Engineer: The target is a DUF982 domain-containing protein from Rhizobium: MQTIWKKPVTLALEGPDQWVVIQTTQAATWALVEDWPTEEGPALDRACAVCADVMSGKRNREEARQAFIDAAIEAGIPIKE

The starting antibody Fv, numbered sequentially along each chain, is: VH: EVQLVESGGGLVQPGGSLRLSCAASGFTFSDYDMSWVRQAPGKGLEWVSVILIEGITKYADSVKGRFTISRHNSKNTLYLQMNSLRAEDTAVYYCARFDGGLDVWGQGTTVTVSS VL: DIVMTQSPSFLSASVGDRVTITCRASQGIFVILAWYQQKPGKAPKLLIYATDKLQSGVPSRFSGSGSGTEFTLTISSLQPEDFATYYCQQVFSPSRDTFGQGTKLEIK

Folding the sequences together gives this model.
């Protein structure tokens, strides 16, 4: 069962020049839940919900990728695509 | 045949170190998150550590700072370096492949920490 | 952190019985379960993933359900080979103690 996104997301999750490469919904979920710099926001909430749906087999994993990007933008986290 | 085989368990004194290995075969090792799970005698399952496809690692609080999970994808091998061992680390240690759940398990290797 | 609590800890039942094991999460949002069977001296075996999806090779008498904080594993007609210890595991959040404490299912 393939869980890898077609294209990874690279983001400065822990601050400037602290780049992390995320390739899977699982890694994205853990970043959103445990390592996120903000505690609230509509894009963060949606990303968590979309990631849970993907992990439950209810949504395509590329939807989680996009929701994760949207949450990063909301939180002001720099991204390399 | 998909298979995981642990090795490296044994008897060690408190404060000692031990390195566990898990040899994988029958699947593309680099495509899966890998975990260590332990079970103390007569007790339930306890998650120990995970290493993701991305190389990101996470640890249970009880082992954080003492244990290091790593993988060597070209050798199809998962490792657990265990330092500063304590009596409560005594358990059978399993490696397991994650695919929606822990769908493939090794037979386990026994670590006994005692004086 | 999410704590998983199973009930009952022990269950005695006869062949043919319908058996239900419950797993409760300390927090209700974003909990997704796997269920495992373990026989003495053996490694655990995955039964259910994604809360309600049957793993390949597992008999259809096993089923999973639940959402929020309460999840169940059901065996519709207990067989002799089903006497084992059962564990739930939450797989969405990487928290400590992700497994429930186990339910030992014994022959009556």
């Amino acid at each position: 069962m393939q869980t890898i996104w077609k294209k990874p997301v690279t983001l400065a999750l822990e601050g400037p020049d602290q780049w992390v490469v995320i390739q899977t919904t699982q890694a994205a979920t853990w970043a959103l839940v445990e390592d996120w710099p903000t505690e609230e926001g509509p894009a963060l909430d949606r990303a968590c919900a979309v990631c849970a749906d993907v992990m439950s087999g209810k949504r395509n994993r590329e939807e989680a990728r996009q929701a994760f990007i949207d949450a990063a933008i909301e939180a002001g986290i720099p991204i390399k695509e | 045949e998909v298979q995981l085989v642990e090795s490296g368990g044994g008897l060690v004194q408190p404060g000692g170190s031990l390195r566990l290995s898990c040899a994988a075969s029958g699947f593309t090792f680099s495509d899966y998150d890998m975990s260590w799970v332990r079970q103390a005698p007569g007790k339930g399952l306890e998650w120990v550590s995970v290493i993701l496809i991305e190389g990101i690692t996470k640890y249970a609080d009880s082992v954080k700072g003492r244990f290091t999970i790593s993988r060597h994808n070209s050798k199809n091998t998962l490792y657990l370096q265990m330092n500063s061992l304590r009596a409560e680390d005594t358990a059978v240690y399993y490696c397991a492949r994650f695919d929606g759940g822990l769908d493939v398990w090794g037979q386990g290797t026994t670590v006994t920490v005692s004086s | 952190d999410i704590v998983m609590t199973q009930s009952p800890s022990f269950l005695s039942a006869s062949v043919g019985d319908r058996v239900t094991i419950t797993c409760r999460a300390s927090q209700g949002i974003f909990v997704i379960l796997a269920w495992y069977q373990q026989k003495p001296g053996k490694a655990p075996k995955l039964l259910i993933y994604a809360t309600d999806k049957l793993q390949s090779g597992v008999p259809s008498r096993f089923s999973g359900s639940g959402s929020g904080t309460e999840f169940t594993l059901t065996i519709s007609s207990l067989q002799p080979e089903d006497f084992a210890t059962y564990y739930c595991q939450q797989v969405f959040s990487p928290s400590r103690d992700t497994f429930g404490q186990g339910t030992k299912l014994e022959i009556k």

Analyst: Every structure and binding effect here is computed rather than measured.

Engineer: Any binding penalty from glutamate in place of VH Asp31?

Analyst: None is predicted, and no bonus either. This CDR-H1 aspartate only grazes target Ile4, and glutamate only grazes target Gln2, so neither acid seems to contribute much. The starting design remains the parent sequence, which changes only when a candidate improves on it.

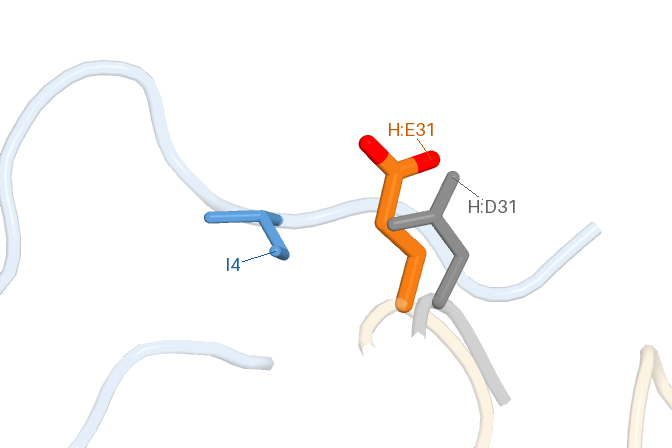
Glutamate (orange) in place of VH Asp31 (gray), with target Ile4 (blue). In every panel, a dashed line is a polar contact in that particular model; the text goes by what most predictions agree on, which may be fewer bonds.

Engineer: Is the candidate with asparagine in place of VH Glu54 predicted to bind more strongly?

Analyst: No, more weakly. In CDR-H2, glutamate lies against target Ile22, Gln23 and Thr24, hydrogen-bonding to the backbone of the last two and to the threonine's side chain. Asparagine makes only a backbone hydrogen bond to target Val21. The shorter, neutral amide probably cannot sustain that network.

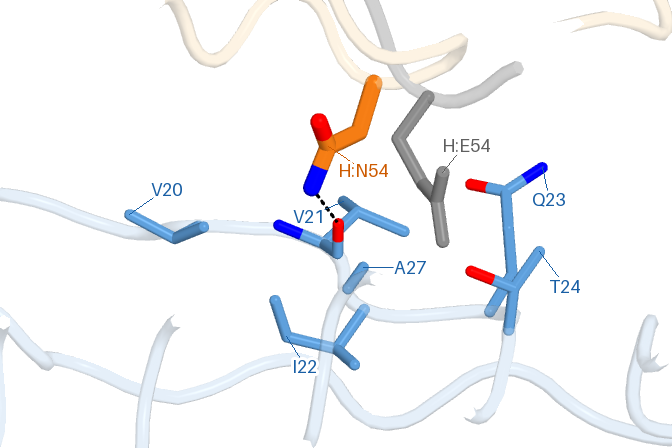
Asparagine in place of VH Glu54, with target Val21, Ile22, Gln23 and Thr24.

Engineer: Suppose we put glutamine in place of VL Phe92 and lysine in place of VL Ser93. An upgrade?

Analyst: No, a predicted downgrade. The CDR-L3 phenylalanine covers target Thr29, Val33, Ala52 and Met55, whereas glutamine keeps only Thr29. Lysine settles against target Val33 and Glu34, while VH Lys58 loses its salt bridge to Glu34. Lost hydrophobic contact is a plausible cause, though this pair cannot assign blame.

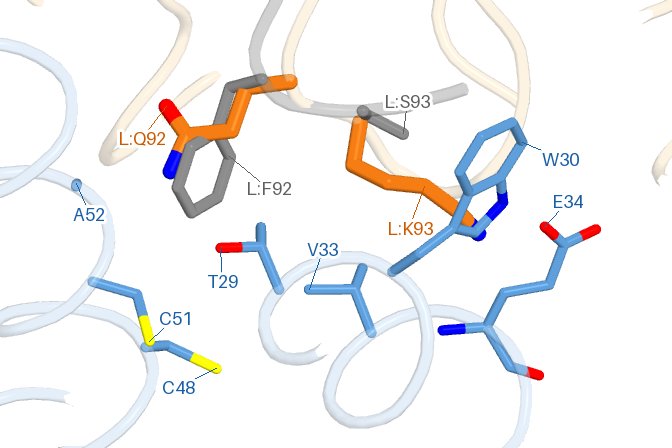
Glutamine and lysine in place of VL Phe92 and Ser93, with target Thr29, Val33, Glu34 and Ala52.

Engineer: Predict how leucine in place of VL Phe30 affects complex formation.

Analyst: It is predicted to leave it essentially unaffected. Leucine keeps this CDR-L1 position's contacts with target Cys48 and Ala52 but drops Ala49, suggesting that a smaller hydrophobic group suffices.

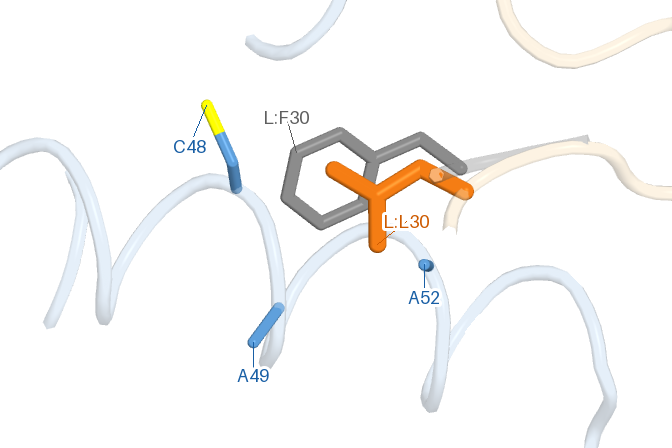
Leucine in place of VL Phe30, with target Cys48, Ala49 and Ala52.

Engineer: With tyrosine in place of VL Phe30, does the binder hold on any differently?

Analyst: Not really; the modelled hold is about the same. Both rings rest on target Cys48, Ala49 and Ala52, and the added hydroxyl brings no evident benefit.

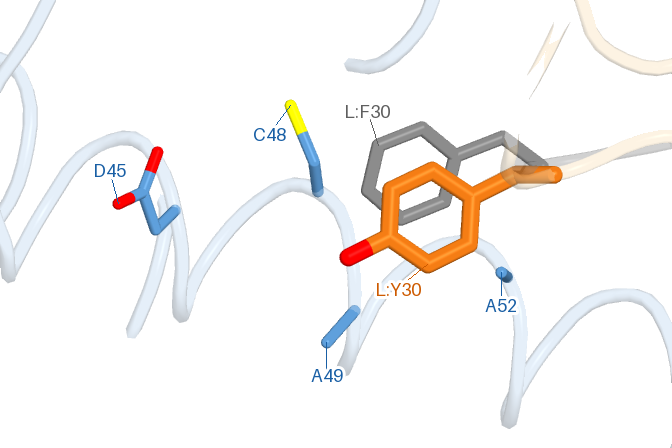
Tyrosine in place of VL Phe30, with target Asp45, Cys48, Ala49 and Ala52.

Engineer: Evaluate valine in place of VH Leu52 against the parent sequence.

Analyst: It is expected to underperform. The CDR-H2 leucine nestles against target Ala27 and Trp30, while valine merely brushes Gln26. VL Pro94 also loses its packing against Trp30, and VL Phe92 its backbone hydrogen bond to it. Valine may fit this helical surface less well.

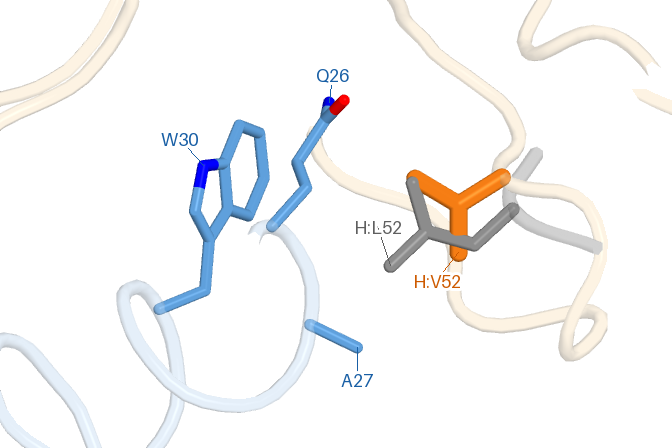
Valine in place of VH Leu52, with target Gln26, Ala27 and Trp30.

Engineer: Any penalty from valine in place of VH Ile53?

Analyst: No predicted penalty, and no bonus. This CDR-H2 position trades target Ile4 for Thr24, while VH Asp31 picks up Ile4, so the changes may cancel.

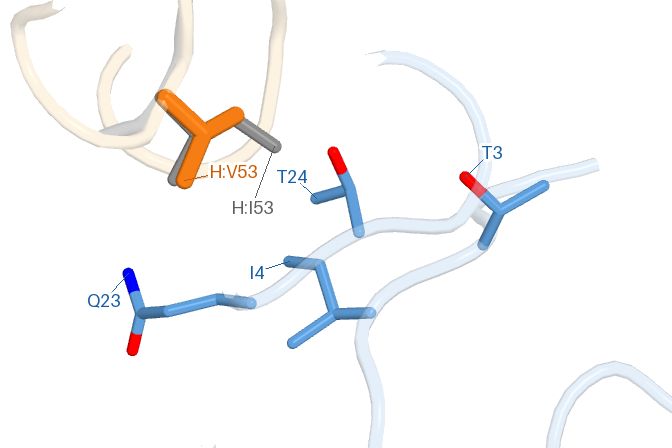
Valine in place of VH Ile53, with target Ile4 and Thr24.

Engineer: Is binding predicted to strengthen with valine in place of VH Ile53 plus aspartate in place of VH Glu54?

Analyst: No, it is predicted to weaken. Valine again meets target Thr24. Aspartate keeps its contact and backbone hydrogen bond with target Gln23, but loses Ile22 and Thr24. Since the valine alone is neutral, suspicion falls on the shortened acid: charge alone seems insufficient.

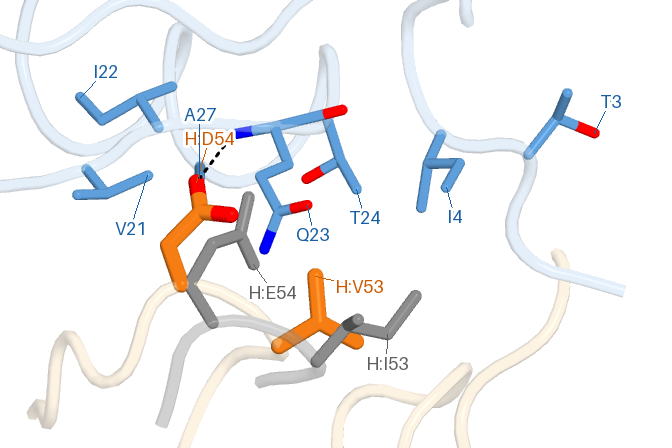
Valine and aspartate in place of VH Ile53 and Glu54, with target Ile4, Ile22, Gln23 and Thr24.

Engineer: Suppose we use asparagine in place of VL Phe92. Is that an upgrade?

Analyst: No, a computed downgrade. Like glutamine, asparagine retains only target Thr29, and the salt bridge between VH Lys58 and target Glu34 again disappears. This mutation stands alone, strengthening the inference that a small polar amide suits the largely nonpolar patch poorly.

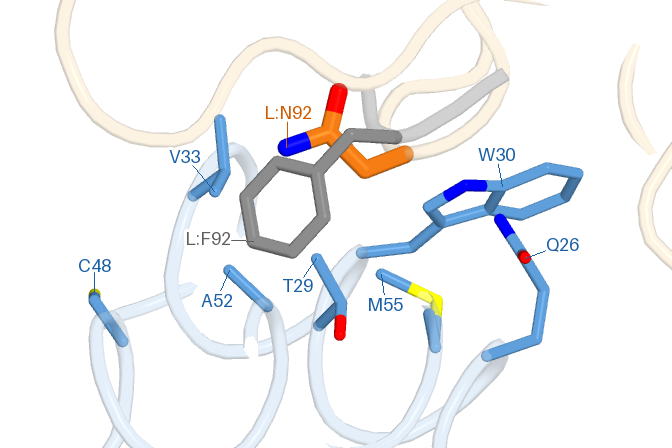
Asparagine in place of VL Phe92, with target Thr29, Trp30, Val33, Ala52 and Met55.

Engineer: Predict the effect of isoleucine in place of VH Leu52.

Analyst: Complex formation is predicted to be disfavoured. Isoleucine still contacts target Ala27 and Trp30. Its neighbours gain contacts while VH Asp99 loses its packing against target Met1, so the contacts offer no clear explanation. Both isoleucine and valine branch next to the backbone, which this position may tolerate poorly.

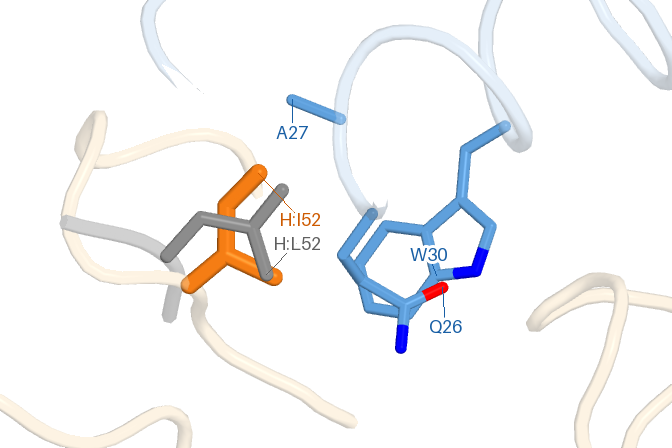
Isoleucine in place of VH Leu52, with target Gln26, Ala27 and Trp30.

Engineer: With alanine in place of VH Asp33 and serine in place of VL Pro94, does the hold change?

Analyst: Yes, the binder is predicted to hold on better, and this becomes the parent sequence. In CDR-H1, alanine skims target Gln26 just as aspartate does. In CDR-L3, proline's packing against target Trp30 and Glu34 gives way to hydrogen bonds to Glu34 from serine's backbone and side chain. Serine offers an amide hydrogen and a hydroxyl, both absent in proline.

Elsewhere, VH Trp47 gains target Trp30 and VL Lys53 gains target Ser56, while VH Lys58 loses its Glu34 salt bridge and VL Phe92 its hydrogen bond to Trp30. The serine's bonds may outweigh such losses, but this candidate cannot separate the two mutations.

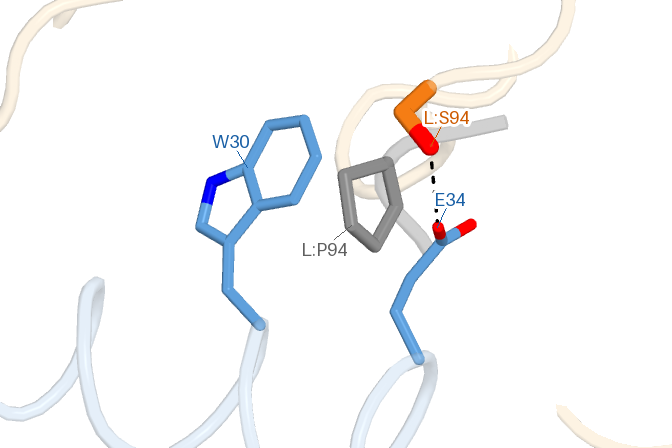
Serine in place of VL Pro94, with target Trp30 and Glu34 and the old binder laid onto the new pose.

Engineer: Evaluate threonine in place of VH Ala33 together with tyrosine in place of VH Gly100.

Analyst: The pair is expected to underperform the new parent sequence. Threonine adds a hydrogen bond to target Gln26, and tyrosine reaches target Met55 from CDR-H3, where glycine has no stable contact. VL Lys53 loses target Ser56. These contacts don't readily explain the decline; the loop may need glycine's flexibility.

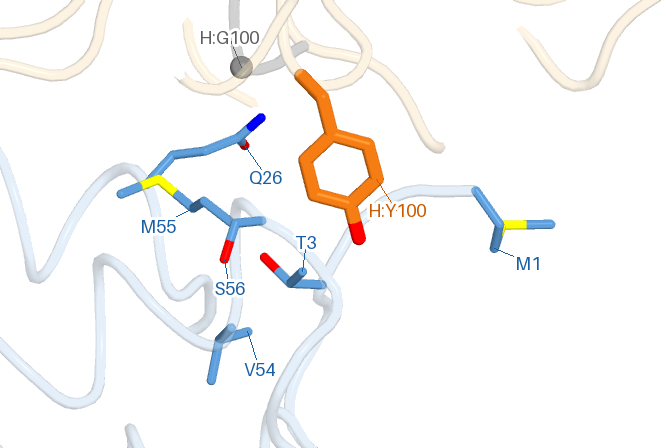
Tyrosine in place of VH Gly100, with target Gln26, Met55 and Ser56.

Engineer: Any penalty from aspartate in place of VH Glu54 with leucine in place of VH Phe98?

Analyst: Yes, a large predicted penalty. Here aspartate preserves the hydrogen bonds to target Gln23 and Thr24, and exchanges Ile22 for Ala27. The CDR-H3 phenylalanine presses against target Gln26, whereas leucine only grazes Gln2 and Gln26. Losing the ring may compound a poorer fit of the shorter acid, but neither effect is isolated.

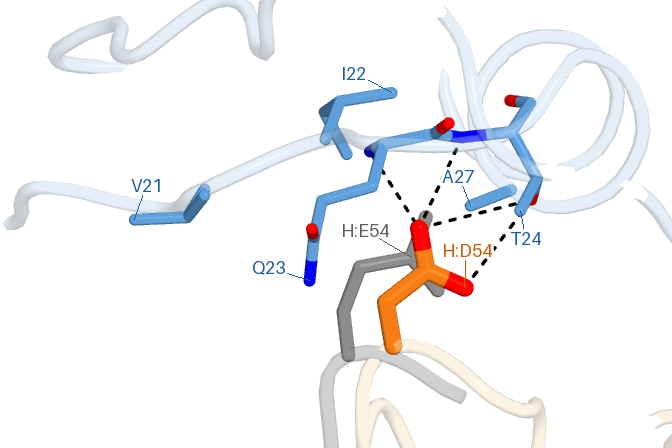
Aspartate in place of VH Glu54, with target Ile22, Gln23, Thr24 and Ala27.

Engineer: Is the candidate with phenylalanine in place of VL Ile32 predicted to bind more strongly?

Analyst: No, it appears comparable. The CDR-L1 ring keeps target Ala52 and Met55 and adds Thr29 and Cys51, and VH Lys58 regains its salt bridge to target Glu34. However, VH Trp47 and Lys58 come away from target Trp30, and VL Ala50 from target Ser56, possibly offsetting the gains.

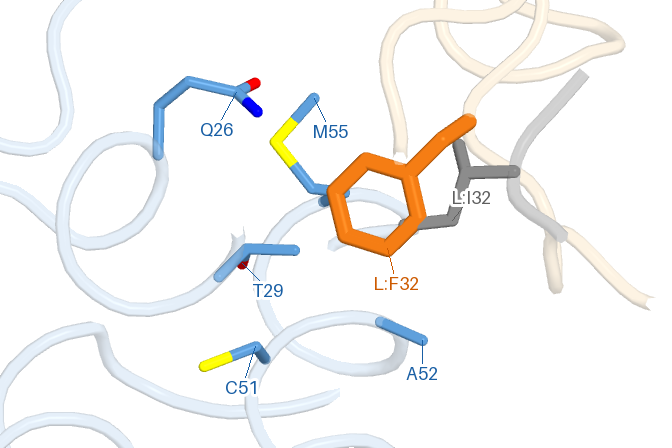
Phenylalanine in place of VL Ile32, with target Thr29, Cys51, Ala52 and Met55.

Engineer: Suppose we put glycine in place of VH Asp99 and arginine in place of VL Tyr49. An upgrade?

Analyst: No, a modelled downgrade. Glycine gives up a faint CDR-H3 contact with target Met1. The framework arginine hydrogen-bonds to the backbone of target Met55, which tyrosine only brushes. The contacts leave this result unexplained.

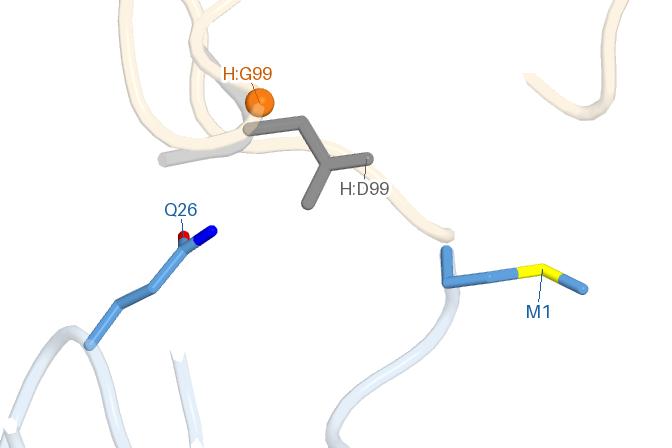
Glycine in place of VH Asp99, with target Met1 and Gln26.

Engineer: Predict the outcome of methionine in place of VH Val50.

Analyst: Complex formation is predicted to be disfavoured. The CDR-H2 valine sits against target Trp30, while methionine finds no lasting target contact. A long, flexible chain probably fits this spot less well than a compact one.

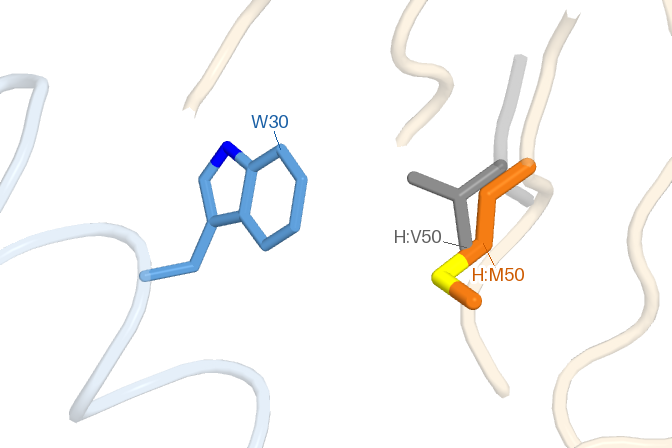
Methionine in place of VH Val50, with target Trp30.

Engineer: With aspartate in place of VH Ala33, does the binder hold on any differently?

Analyst: Yes, its predicted hold improves, and the mutation is kept. Both residues scarcely reach target Gln26, so the contacts don't show why. Because this restores the starting aspartate, it points to VL Ser94 as the source of the earlier gain.

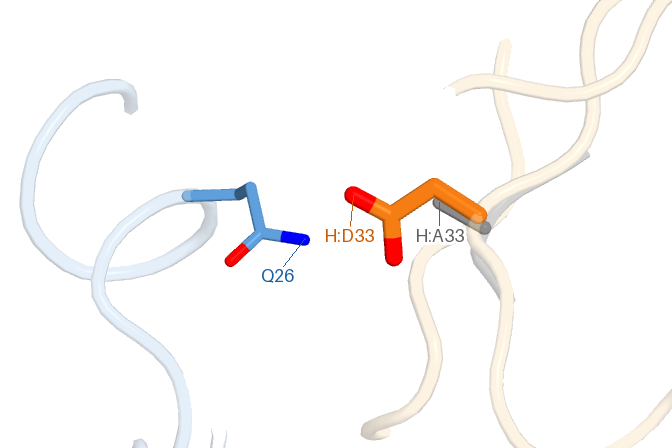
Aspartate in place of VH Ala33, with target Gln26.

Engineer: Which candidate is best overall?

Analyst: That last one: VH: EVQLVESGGGLVQPGGSLRLSCAASGFTFSDYDMSWVRQAPGKGLEWVSVILIEGITKYADSVKGRFTISRHNSKNTLYLQMNSLRAEDTAVYYCARFDGGLDVWGQGTTVTVSS VL: DIVMTQSPSFLSASVGDRVTITCRASQGIFVILAWYQQKPGKAPKLLIYATDKLQSGVPSRFSGSGSGTEFTLTISSLQPEDFATYYCQQVFSSSRDTFGQGTKLEIK

It differs from the start only by serine in place of VL Pro94, yet its predicted binding is far better, with a confidently modelled interface.

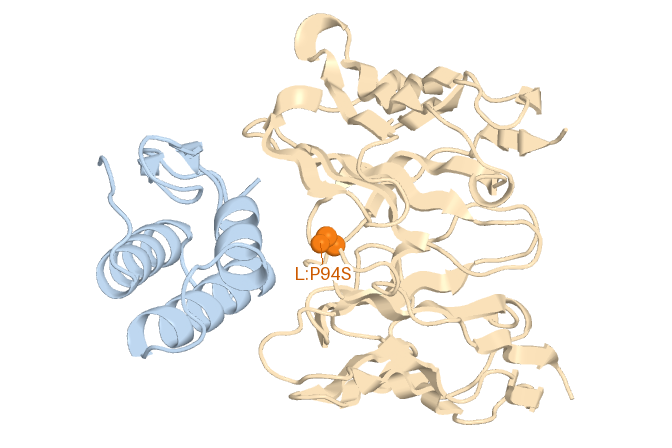
The final complex, with the target pale blue, the binder pale orange and serine in place of VL Pro94 as orange spheres.

Engineer: What does this target want from a binder?

Analyst: The predictions favour serine at VL 94, hydrogen-bonding to target Glu34, and glutamate at VH 54, bonding to target Gln23 and Thr24. They favour closely fitted hydrophobic groups on the helices: VH Val50 and Leu52 against target Trp30, and VL Phe92 across target Thr29, Trp30 and Met55. Aspartate is preferred to alanine at VH 33, and VH Phe98 against target Gln26 looks worth keeping, though that evidence comes from a double mutation.

VH 31, VH 53, VL 30 and VL 32 accept chemically similar residues without predicted gain. The predictions argue against shortening VH Glu54, putting polar amides at VL 92, using valine or isoleucine at VH 52, or placing methionine at VH 50.